# An antibody Fv against a cold-shock domain

The starting design is an antibody Fv with no reliably predicted placement on its target, a cold-shock DNA-binding domain protein from Anaerococcus. All structures and binding effects here are computed, and none is an experimental measurement.

Target: MKMEGKVKFFDNKKGFGFIESESGDYFFHYSEIISDKVYKTIENGARVEFDVKDFGRGDTAFNVKKRS

Starting design: VH: EVQLVESGGGLVKPGGSLRLSCAASGFTISSSMMHWVRQTPEKRLEWVATISSDGDETYFPDSVKGRFTISRDNAKNSLYLQMNSLRAEDTAVYYCAREWNGPDDGSDAIMHVWGQGTTVTVSS VL: DIVMTQTPLSLSVTPGQPASISCKSSQRLAEDPEYTDLNWYLQKPGQSPQLLIYVVQYPRSGVPDRFSGSGSGTDFTLKISRVEAEDVGVYYCMQGEQYPLTFGGGTKVEIK

Backbone model:
Amino acid sequence: MKMEGKVKFFDNKKGFGFIESESGDYFFHYSEIISDKVYKTIENGARVEFDVKDFGRGDTAFNVKKRS
Amino acid sequence: EVQLVESGGGLVKPGGSLRLSCAASGFTISSSMMHWVRQTPEKRLEWVATISSDGDETYFPDSVKGRFTISRDNAKNSLYLQMNSLRAEDTAVYYCAREWNGPDDGSDAIMHVWGQGTTVTVSS
Amino acid sequence: DIVMTQTPLSLSVTPGQPASISCKSSQRLAEDPEYTDLNWYLQKPGQSPQLLIYVVQYPRSGVPDRFSGSGSGTDFTLKISRVEAEDVGVYYCMQGEQYPLTFGGGTKVEIK
């Protein structure tokens, strides 16, 4: 299910972070960041769209894409 | 609605056995490490068991190692705790808990979703 | 095993006043303070524990701004800037850095 939120934090060393949304917080791994860049990173506070399993009831975000 | 519901608790004599079940609804447990945590009558929280998402790895504290077995059935979205050779000090409310993490490449243990608990009383 | 020691064991607070709960580990949890798996759980009366703050300092979505976490190494603190009636319950810290996973002994917060 496609959802929107903001990156709460992203730890560049460990390669994961959390997204806050109206539906709750979601964990994401750096490999889920959609980017053309070799080094996948995303800044704290970035607006993002993402997918969540189980009709949005999962606790992990996939296909994390920054919005302008 | 996201829920974990434990069952199978009850009164048992020392040396007896019980099997606890934890049924998940509103989400799929197959991608998550799962835990059992108990709360003693003194209100202390004690970690009891952990199982990996695929069921291949299990972890226990010394207090229950060799007596308790943790298992999962991902097709039934369920977690189990087999408790053997029960002792009075095993008397507690037993919670199942879902670790807050993504794919199987792991993260630190953050217990995001907790069940309502099931009570186990071990008494003569 | 990492022993987690909470102080105080109980706390009776006048509504609107601050509260502070200490959690000390018997050994350093992580070298990098930006990510230390030290979490706080709240168990309200008659309820199951619920995650309140994760990774030392990050409140879950929906946790009021009056809750904050801090600390590093062996010393961690949960603060409630102005205690309200719905904050009553038992607070537990937990380290998730290594097995066996261990909880603090709990701090009961009550209203005077």
């Amino acid at each position: 299910m496609k959802m929107e939120g903001k990156v709460k934090f992203f730890d560049n060393k460990k390669g994961f972070g959390f997204i806050e949304s109206e539906s709750g917080d979601y964990f994401f791994h750096y490999s889920e960041i959609i980017s053309d860049k070799v080094y996948k990173t995303i800044e704290n506070g970035a607006r993002v769209e993402f997918d969540v399993k189980d009709f949005g009831r999962g606790d992990t975000a996939f296909n994390v894409k920054k919005r302008s | 609605e996201v829920q974990l519901v434990e069952s199978g608790g009850g009164l048992v004599k020392p040396g007896g056995s019980l099997r606890l079940s934890c049924a998940a609804s509103g989400f799929t447990i197959s991608s998550s490490m799962m835990h059992w945590v108990r709360q003693t009558p003194e209100k202390r929280l004690e970690w009891v068991a952990t199982i990996s998402s695929d069921g291949d790895e299990t972890y226990f504290p010394d207090s229950v190692k060799g007596r308790f077995t943790i298992s999962r059935d991902n097709a039934k979205n369920s977690l189990y705790l087999q408790m053997n050779s029960l002792r009075a000090e095993d008397t507690a409310v037993y919670y199942c808990a879902r670790e807050w993490n993504g794919p199987d490449d792991g993260s630190d243990a953050i217990m995001h979703v907790w069940g309502q608990g099931t009570t186990v009383t071990v008494s003569s | 095993d990492i022993v987690m020691t909470q102080t105080p064991l109980s706390l009776s607070v006048t509504p609107g006043q601050p509260a502070s709960i200490s959690c000390k580990s018997s050994q350093r949890l992580a070298e990098d303070p930006e990510y230390t798996d030290l979490n706080w759980y709240l168990q309200k009366p008659g309820q199951s524990p619920q995650l309140l703050i994760y990774v030392v300092q990050y409140p879950r979505s929906g946790v009021p701004d009056r809750f904050s976490g801090s600390g590093s190494g062996t010393d961690f603190t949960l603060k409630i800037s102005r205690v309200e009636a719905e904050d009553v319950g038992v607070y537990y810290c937990m380290q998730g850095e290594q097995y066996p996973l261990t909880f603090g002994g709990g701090t009961k917060v009550e209203i005077k």

Binder residues are marked VH or VL, and numbering runs sequentially along each chain, not by an antibody scheme. Each step makes one swap in the incumbent, the best design so far, and is judged against it.

## CDR-L1 and CDR-H3

Step 1. What follows from swapping VL Pro33 to Ser in CDR-L1?

Prediction: Predicted binding is far stronger, and the variant becomes the incumbent. The Fv now has a defined placement, with VL Ser33 against target Lys14, a loop residue. Proline restricts the backbone, so serine may let CDR-L1 fit this loop, although the start offers no dependable contacts for comparison.

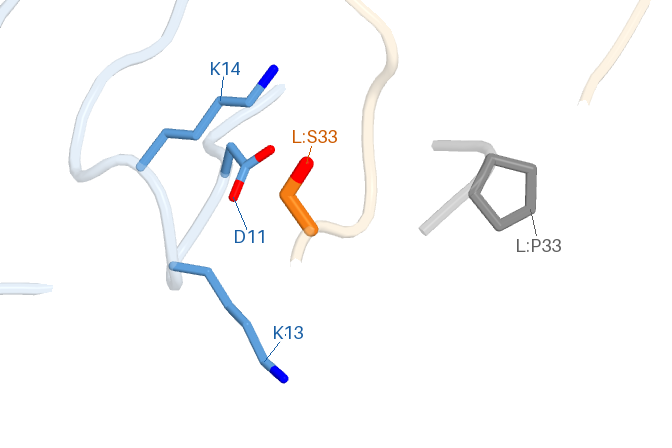
VL Pro33 to Ser, with the old binder laid onto the new pose, the old side chain gray, the new one orange, and target Asp11, Lys13 and Lys14 blue. Each close-up shows one of several predicted models, with close polar atoms joined by dashes; some don't hold up in repeat predictions, and the text doesn't count them.

Step 2. How does VH Gly106 to Ile, in CDR-H3, fare?

Prediction: It comes out far behind in the prediction and is dropped. The glycine has no stable target contact, and with isoleucine the Fv can no longer be placed reliably. A branched side chain may disturb the loop in this design, but the contacts do not establish a cause.

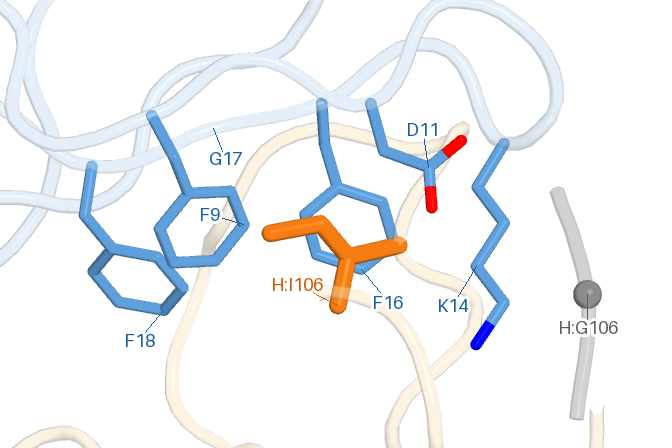
VH Gly106 to Ile, laid onto the earlier pose, with target residues including Phe9, Phe16 and Phe18.

Step 3. What does shortening VH Glu99 to Asp do?

Prediction: The variant is predicted to bind better and takes over as incumbent. Neither acid holds a contact with the target. Elsewhere, VL Ser33 gains packing against target Lys13, and the backbone of VL Glu34 gains a hydrogen bond to target Asp11. The benefit seems indirect, perhaps through a shift in how the Fv sits.

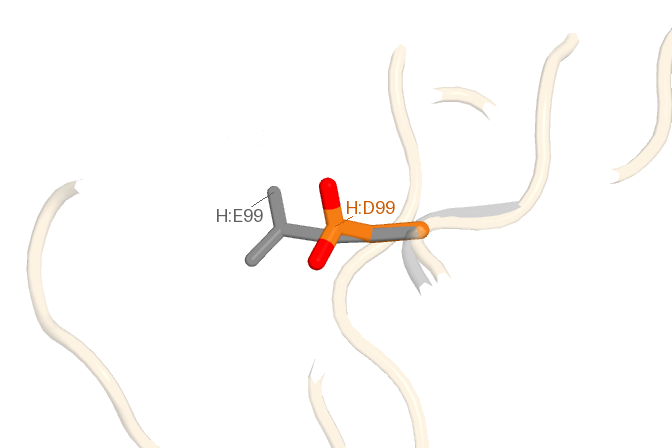
VH Glu99 to Asp, with no target residue close enough to draw.

Step 4. What is the effect of VH Trp100 to Met?

Prediction: The swap is computed to be strongly unfavorable, so tryptophan stays. Its indole lies against target Phe18, Asp25, Phe27 and Asp59 and hydrogen-bonds to the backbone of that Asp59. Methionine keeps only target Phe18 and Asp25. It probably falls short because it has neither the broad ring nor its NH donor.

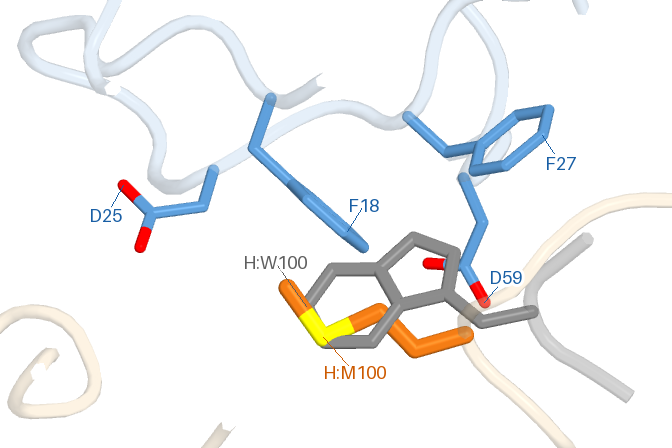
VH Trp100 to Met, with target Phe18, Asp25, Phe27 and Asp59.

Step 5. Where does VH Gly102 to Ser leave the design?

Prediction: Predicted binding is about the same, and the incumbent stands. Glycine grazes target Phe27, while serine brushes both it and target His29 without adding a firm interaction.

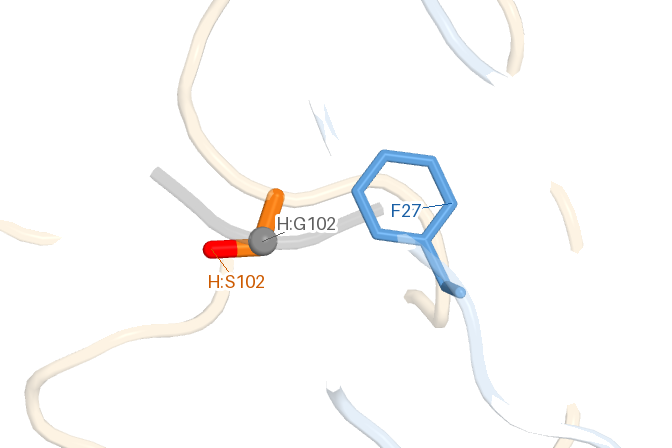
VH Gly102 to Ser, beside target Phe27.

Step 6. VL Thr36 to Glu adds an acid to CDR-L1. What results?

Prediction: The two designs are roughly level in the prediction, and threonine is retained. Its faint contact with target Lys14 disappears, and glutamate finds no steady partner. VL Glu34 gains a hydrogen bond to the backbone of target Asn12 and packs against target Asp11, a like charge. Meanwhile VL Ser33 loses target Lys13, and VL Tyr35 and Glu97 lose their bonds to target Lys14. These changes may offset one another.

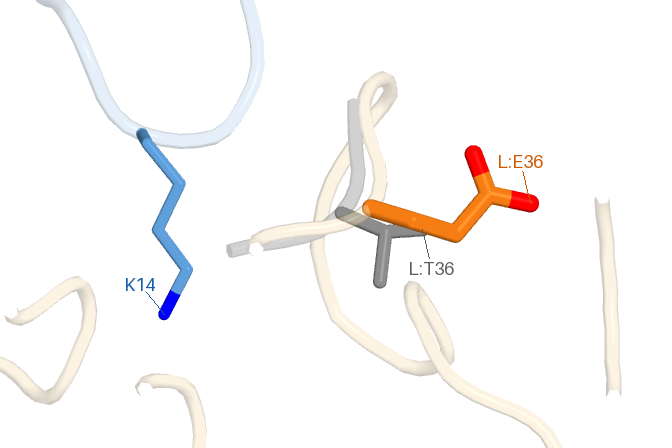
VL Thr36 to Glu, beside target Lys14.

## The CDR-H3 loop and the VL framework

Step 7. How does the design respond to VH Asp104 to His?

Prediction: This variant comes out ahead in the prediction and is carried forward. Aspartate only skims target His29. Histidine rests against target His29 and Glu32 and hydrogen-bonds to target Ser31 and Glu32, both in a helix. A polar ring plausibly suits this spot because it offers packing and hydrogen bonding without putting a negative charge beside the glutamate. VH Pro103 also gains contact with target Phe62.

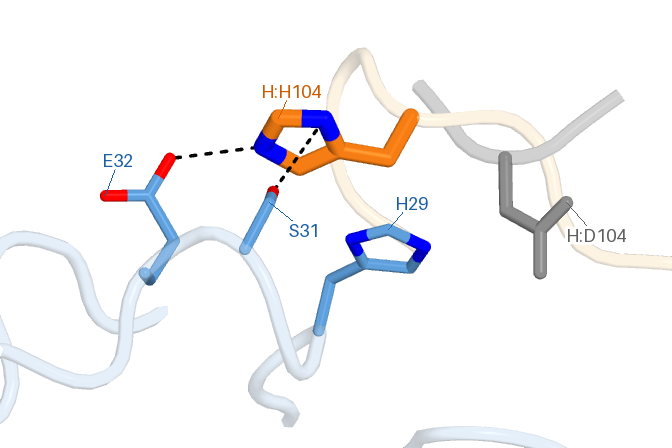
VH Asp104 to His, with target His29, Ser31 and Glu32.

Step 8. What happens with VL Tyr54 to Ile, a framework swap?

Prediction: Predicted binding is much weaker, and the swap is set aside. Both side chains touch target Phe18, but only tyrosine hydrogen-bonds to target Lys8 and Asp25, so the missing hydroxyl is a likely cause. The effects also spread. VL Ser33, Pro59 and Ser61 pick up contacts, while VH Thr28 loses its hydrogen bonds to target Asp54 and VH Val2 leaves target Arg57.

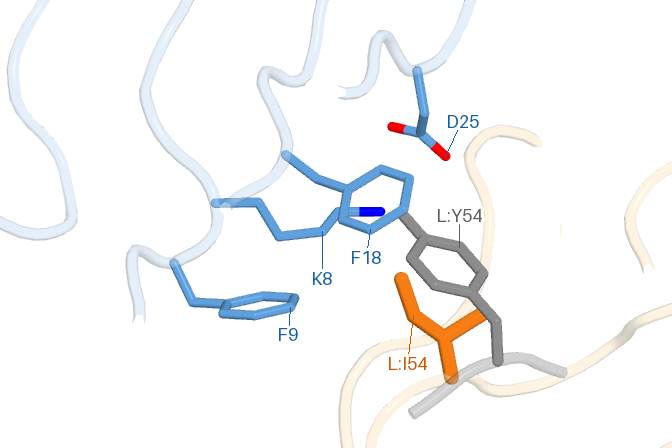
VL Tyr54 to Ile, with target Lys8, Phe9, Phe18 and Asp25.

Step 9. What does VH Gly106 to Ile do in the present incumbent?

Prediction: Here it is computed to be favorable, and the variant becomes the incumbent. Where glycine has no lasting contact, isoleucine lies against target Phe16 and Phe27, a natural pairing of hydrocarbon with aromatic strand residues. That apparently outweighs the contacts lost between VH Val2 and target Arg57 and between VH Arg98 and target Gly58.

The same swap is far behind in the prediction at step 2, where the design lacks VH Asp99 and His104. Either or both may help the loop accommodate isoleucine, but no variant separates their roles.

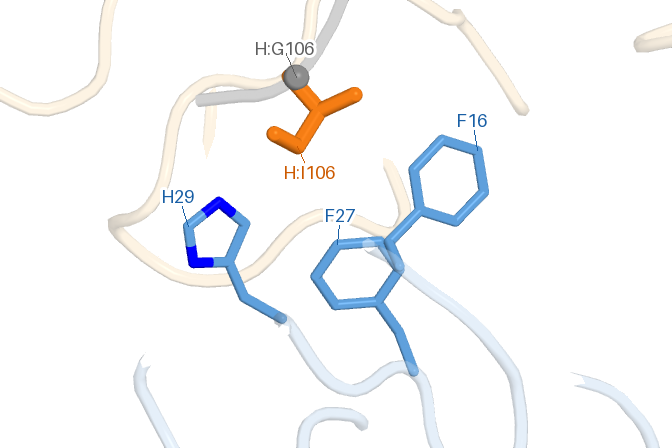
VH Gly106 to Ile, with target Phe16, Phe27 and His29.

Step 10. With VH His104 and Ile106 in place, how does VH Trp100 to Met compare?

Prediction: It is again predicted to bind far worse and is not kept. Methionine still reaches target Phe18 and Asp25 but gives up target Phe27 and Asp59, including the backbone hydrogen bond. VH Pro103 gains contact with target Thr60, while VL Glu97 loses its salt bridge to target Lys14. The revised loop appears to depend on the indole as before.

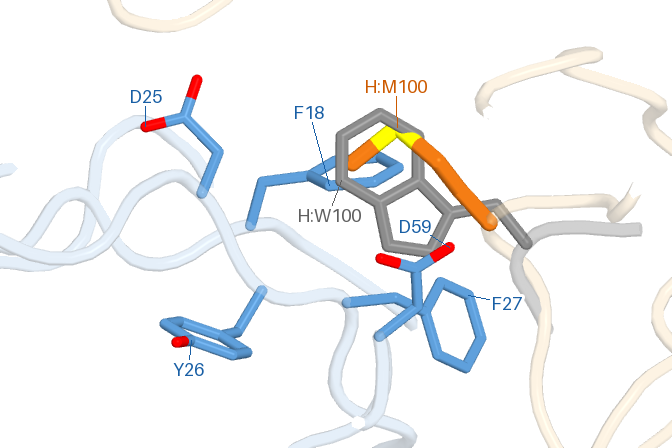
VH Trp100 to Met, with target Phe18, Asp25, Tyr26, Phe27 and Asp59.

Step 11. What comes of VL Tyr54 to Lys?

Prediction: The variant falls far behind in the prediction, leaving the incumbent unchanged. Tyrosine bonds to target Lys8 and Asp25 and packs against target Phe18 and Asp25. With lysine, the Fv's placement becomes uncertain. Lysine could in principle pair with the aspartate, but it lacks the ring and might be repelled by target Lys8.

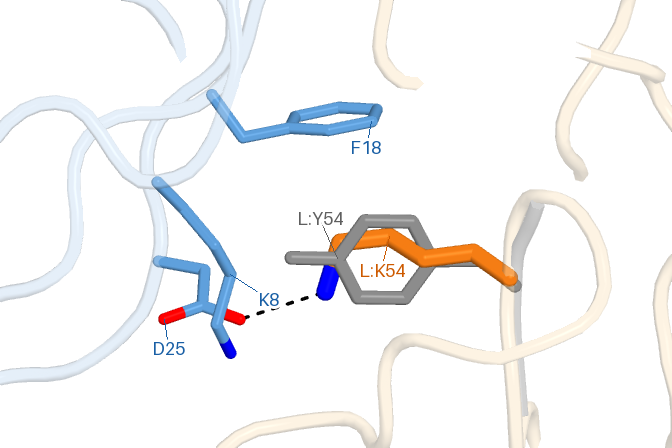
VL Tyr54 to Lys, with target Lys8, Phe18 and Asp25.

## The target's aromatic face and its rim

Step 12. What does lengthening VL Asp37 to Glu do in CDR-L1?

Prediction: Predicted binding is weaker, so aspartate remains. It makes only glancing contact with target Lys14, whereas glutamate reaches target Phe16. VL Tyr54 loses its packing against target Asp25, and VH Arg98 gains packing against target Asp59. A carboxylate is a poor partner for a nonpolar ring, which may explain why the added contact does not help.

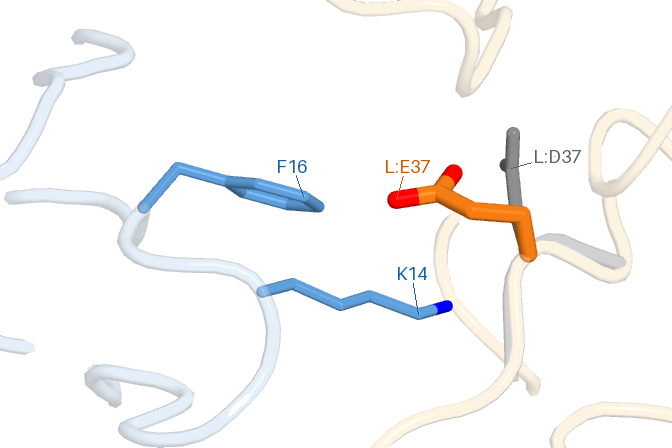
VL Asp37 to Glu, with target Lys14 and Phe16.

Step 13. How does VH Trp100 to Asn turn out?

Prediction: It is computed to be highly unfavorable and is discarded. Asparagine touches target Phe18 and Asp59, and its backbone bonds to target Thr60, while VH Val2 regains target Arg57. Gone are the indole's packing against target Asp25 and Phe27 and its bond to the target Asp59 backbone. Both methionine and asparagine miss that bond and target Phe27, suggesting that the ring's size and shape matter.

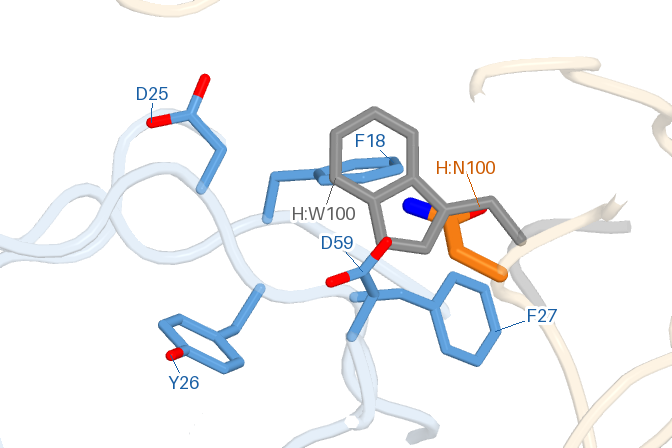
VH Trp100 to Asn, with target Phe18, Asp25, Tyr26, Phe27 and Asp59.

Step 14. In CDR-H1, what is the effect of VH Phe27 to Val?

Prediction: There is little change in predicted binding, and phenylalanine stays. It scarcely meets target Asp54, while valine settles against target Asp54 and Arg57. Nonpolar contact with these charged loop residues may be worth little.

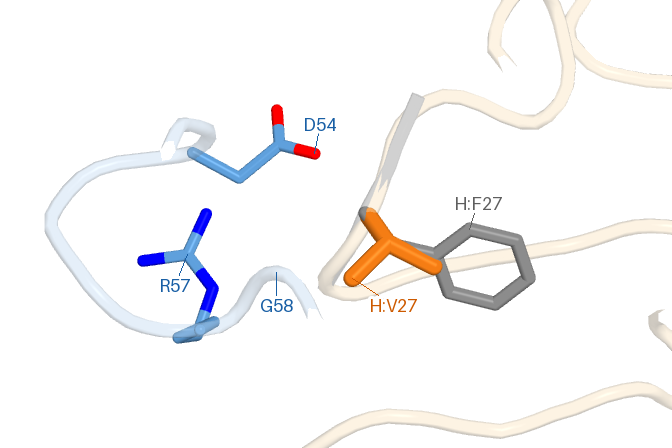
VH Phe27 to Val, with target Asp54, Arg57 and Gly58.

Step 15. How does VL Tyr58 to Lys, in CDR-L2, compare?

Prediction: The variant is predicted to bind much worse, and the incumbent holds. Tyrosine lies against target Lys8 and Phe9, and the lysine variant has no dependable placement. Lost aromatic packing and a positive charge near target Lys8 are both plausible causes.

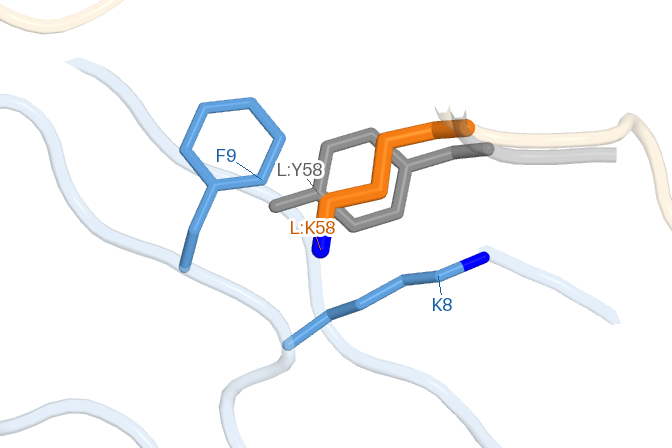
VL Tyr58 to Lys, with target Lys8 and Phe9.

Step 16. VL Tyr54 to Asn brings in a neutral, polar side chain. What follows?

Prediction: Predicted binding is far weaker, so the swap is dropped. The Fv has no clear position on the target. Asparagine can form hydrogen bonds, but is probably too short to link target Lys8 and Asp25 while covering target Phe18 as tyrosine does.

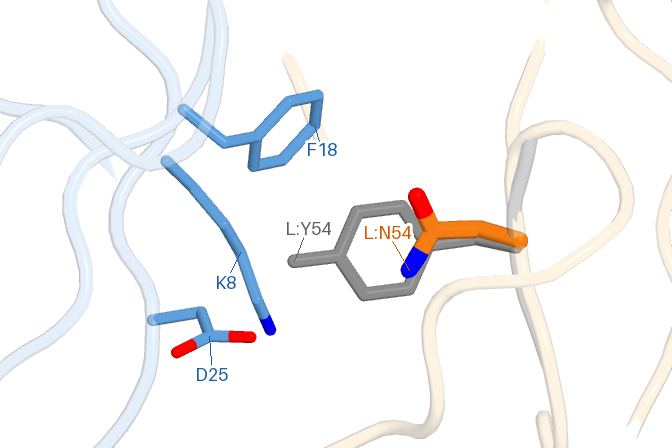
VL Tyr54 to Asn, laid onto the earlier pose, with target Lys8, Phe18 and Asp25.

Step 17. What about VL Tyr54 to Val?

Prediction: This too comes out far behind in the prediction, and tyrosine is kept. The placement is again unresolved. Valine's side chain cannot hydrogen-bond to target Lys8 or Asp25 and offers target Phe18 less surface. Taken with isoleucine, lysine and asparagine, it suggests that the site favors a ring and a polar tip together.

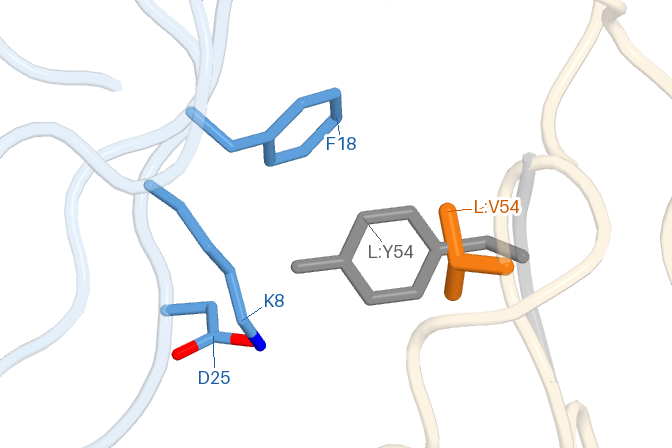
VL Tyr54 to Val, laid onto the earlier pose, with target Lys8, Phe18 and Asp25.

## The whole interface

The best design is the incumbent from step 9, predicted to bind far better than the start and with a confidently modelled interface. It carries VL Pro33 to Ser, VH Glu99 to Asp, VH Asp104 to His and VH Gly106 to Ile.

Final design: VH: EVQLVESGGGLVKPGGSLRLSCAASGFTISSSMMHWVRQTPEKRLEWVATISSDGDETYFPDSVKGRFTISRDNAKNSLYLQMNSLRAEDTAVYYCARDWNGPHDISDAIMHVWGQGTTVTVSS VL: DIVMTQTPLSLSVTPGQPASISCKSSQRLAEDSEYTDLNWYLQKPGQSPQLLIYVVQYPRSGVPDRFSGSGSGTDFTLKISRVEAEDVGVYYCMQGEQYPLTFGGGTKVEIK

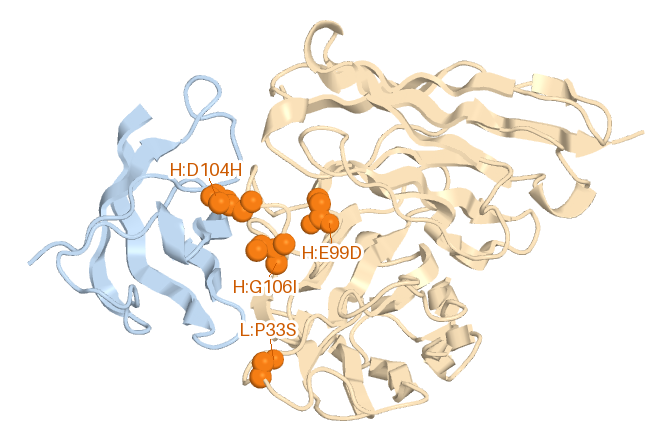
The final complex, with the target pale blue, the binder pale orange and the side chains that differ from the start as orange spheres.

The predictions favor a binder that covers the target's strand phenylalanines and hydrogen-bonds to the polar residues around them. VH Trp100 and VL Tyr54 each do both, meeting at target Phe18, while VL Tyr58 covers target Lys8 and Phe9. Hydrophobic VH Ile106 extends the coverage to target Phe16 and Phe27, though it is favored only in the loop that carries VH Asp99 and His104.

At the rim, the predictions prefer a polar ring to an acid at VH 104, beside target Glu32, and serine to proline at VL 33, beside target Lys13 and Lys14. They also prefer the shorter acid at VH 99, which makes no steady contact. Modelled salt bridges join VH Asp108 and VL Glu97 to target Lys14, and VH Arg98 to target Asp59, but no swap tests them directly.

The changes to avoid, on these predictions, are lengthening the acid at VL 37 toward target Phe16 and, above all, trading the aromatic rings at VH 100, VL 54 or VL 58 for smaller or more flexible side chains.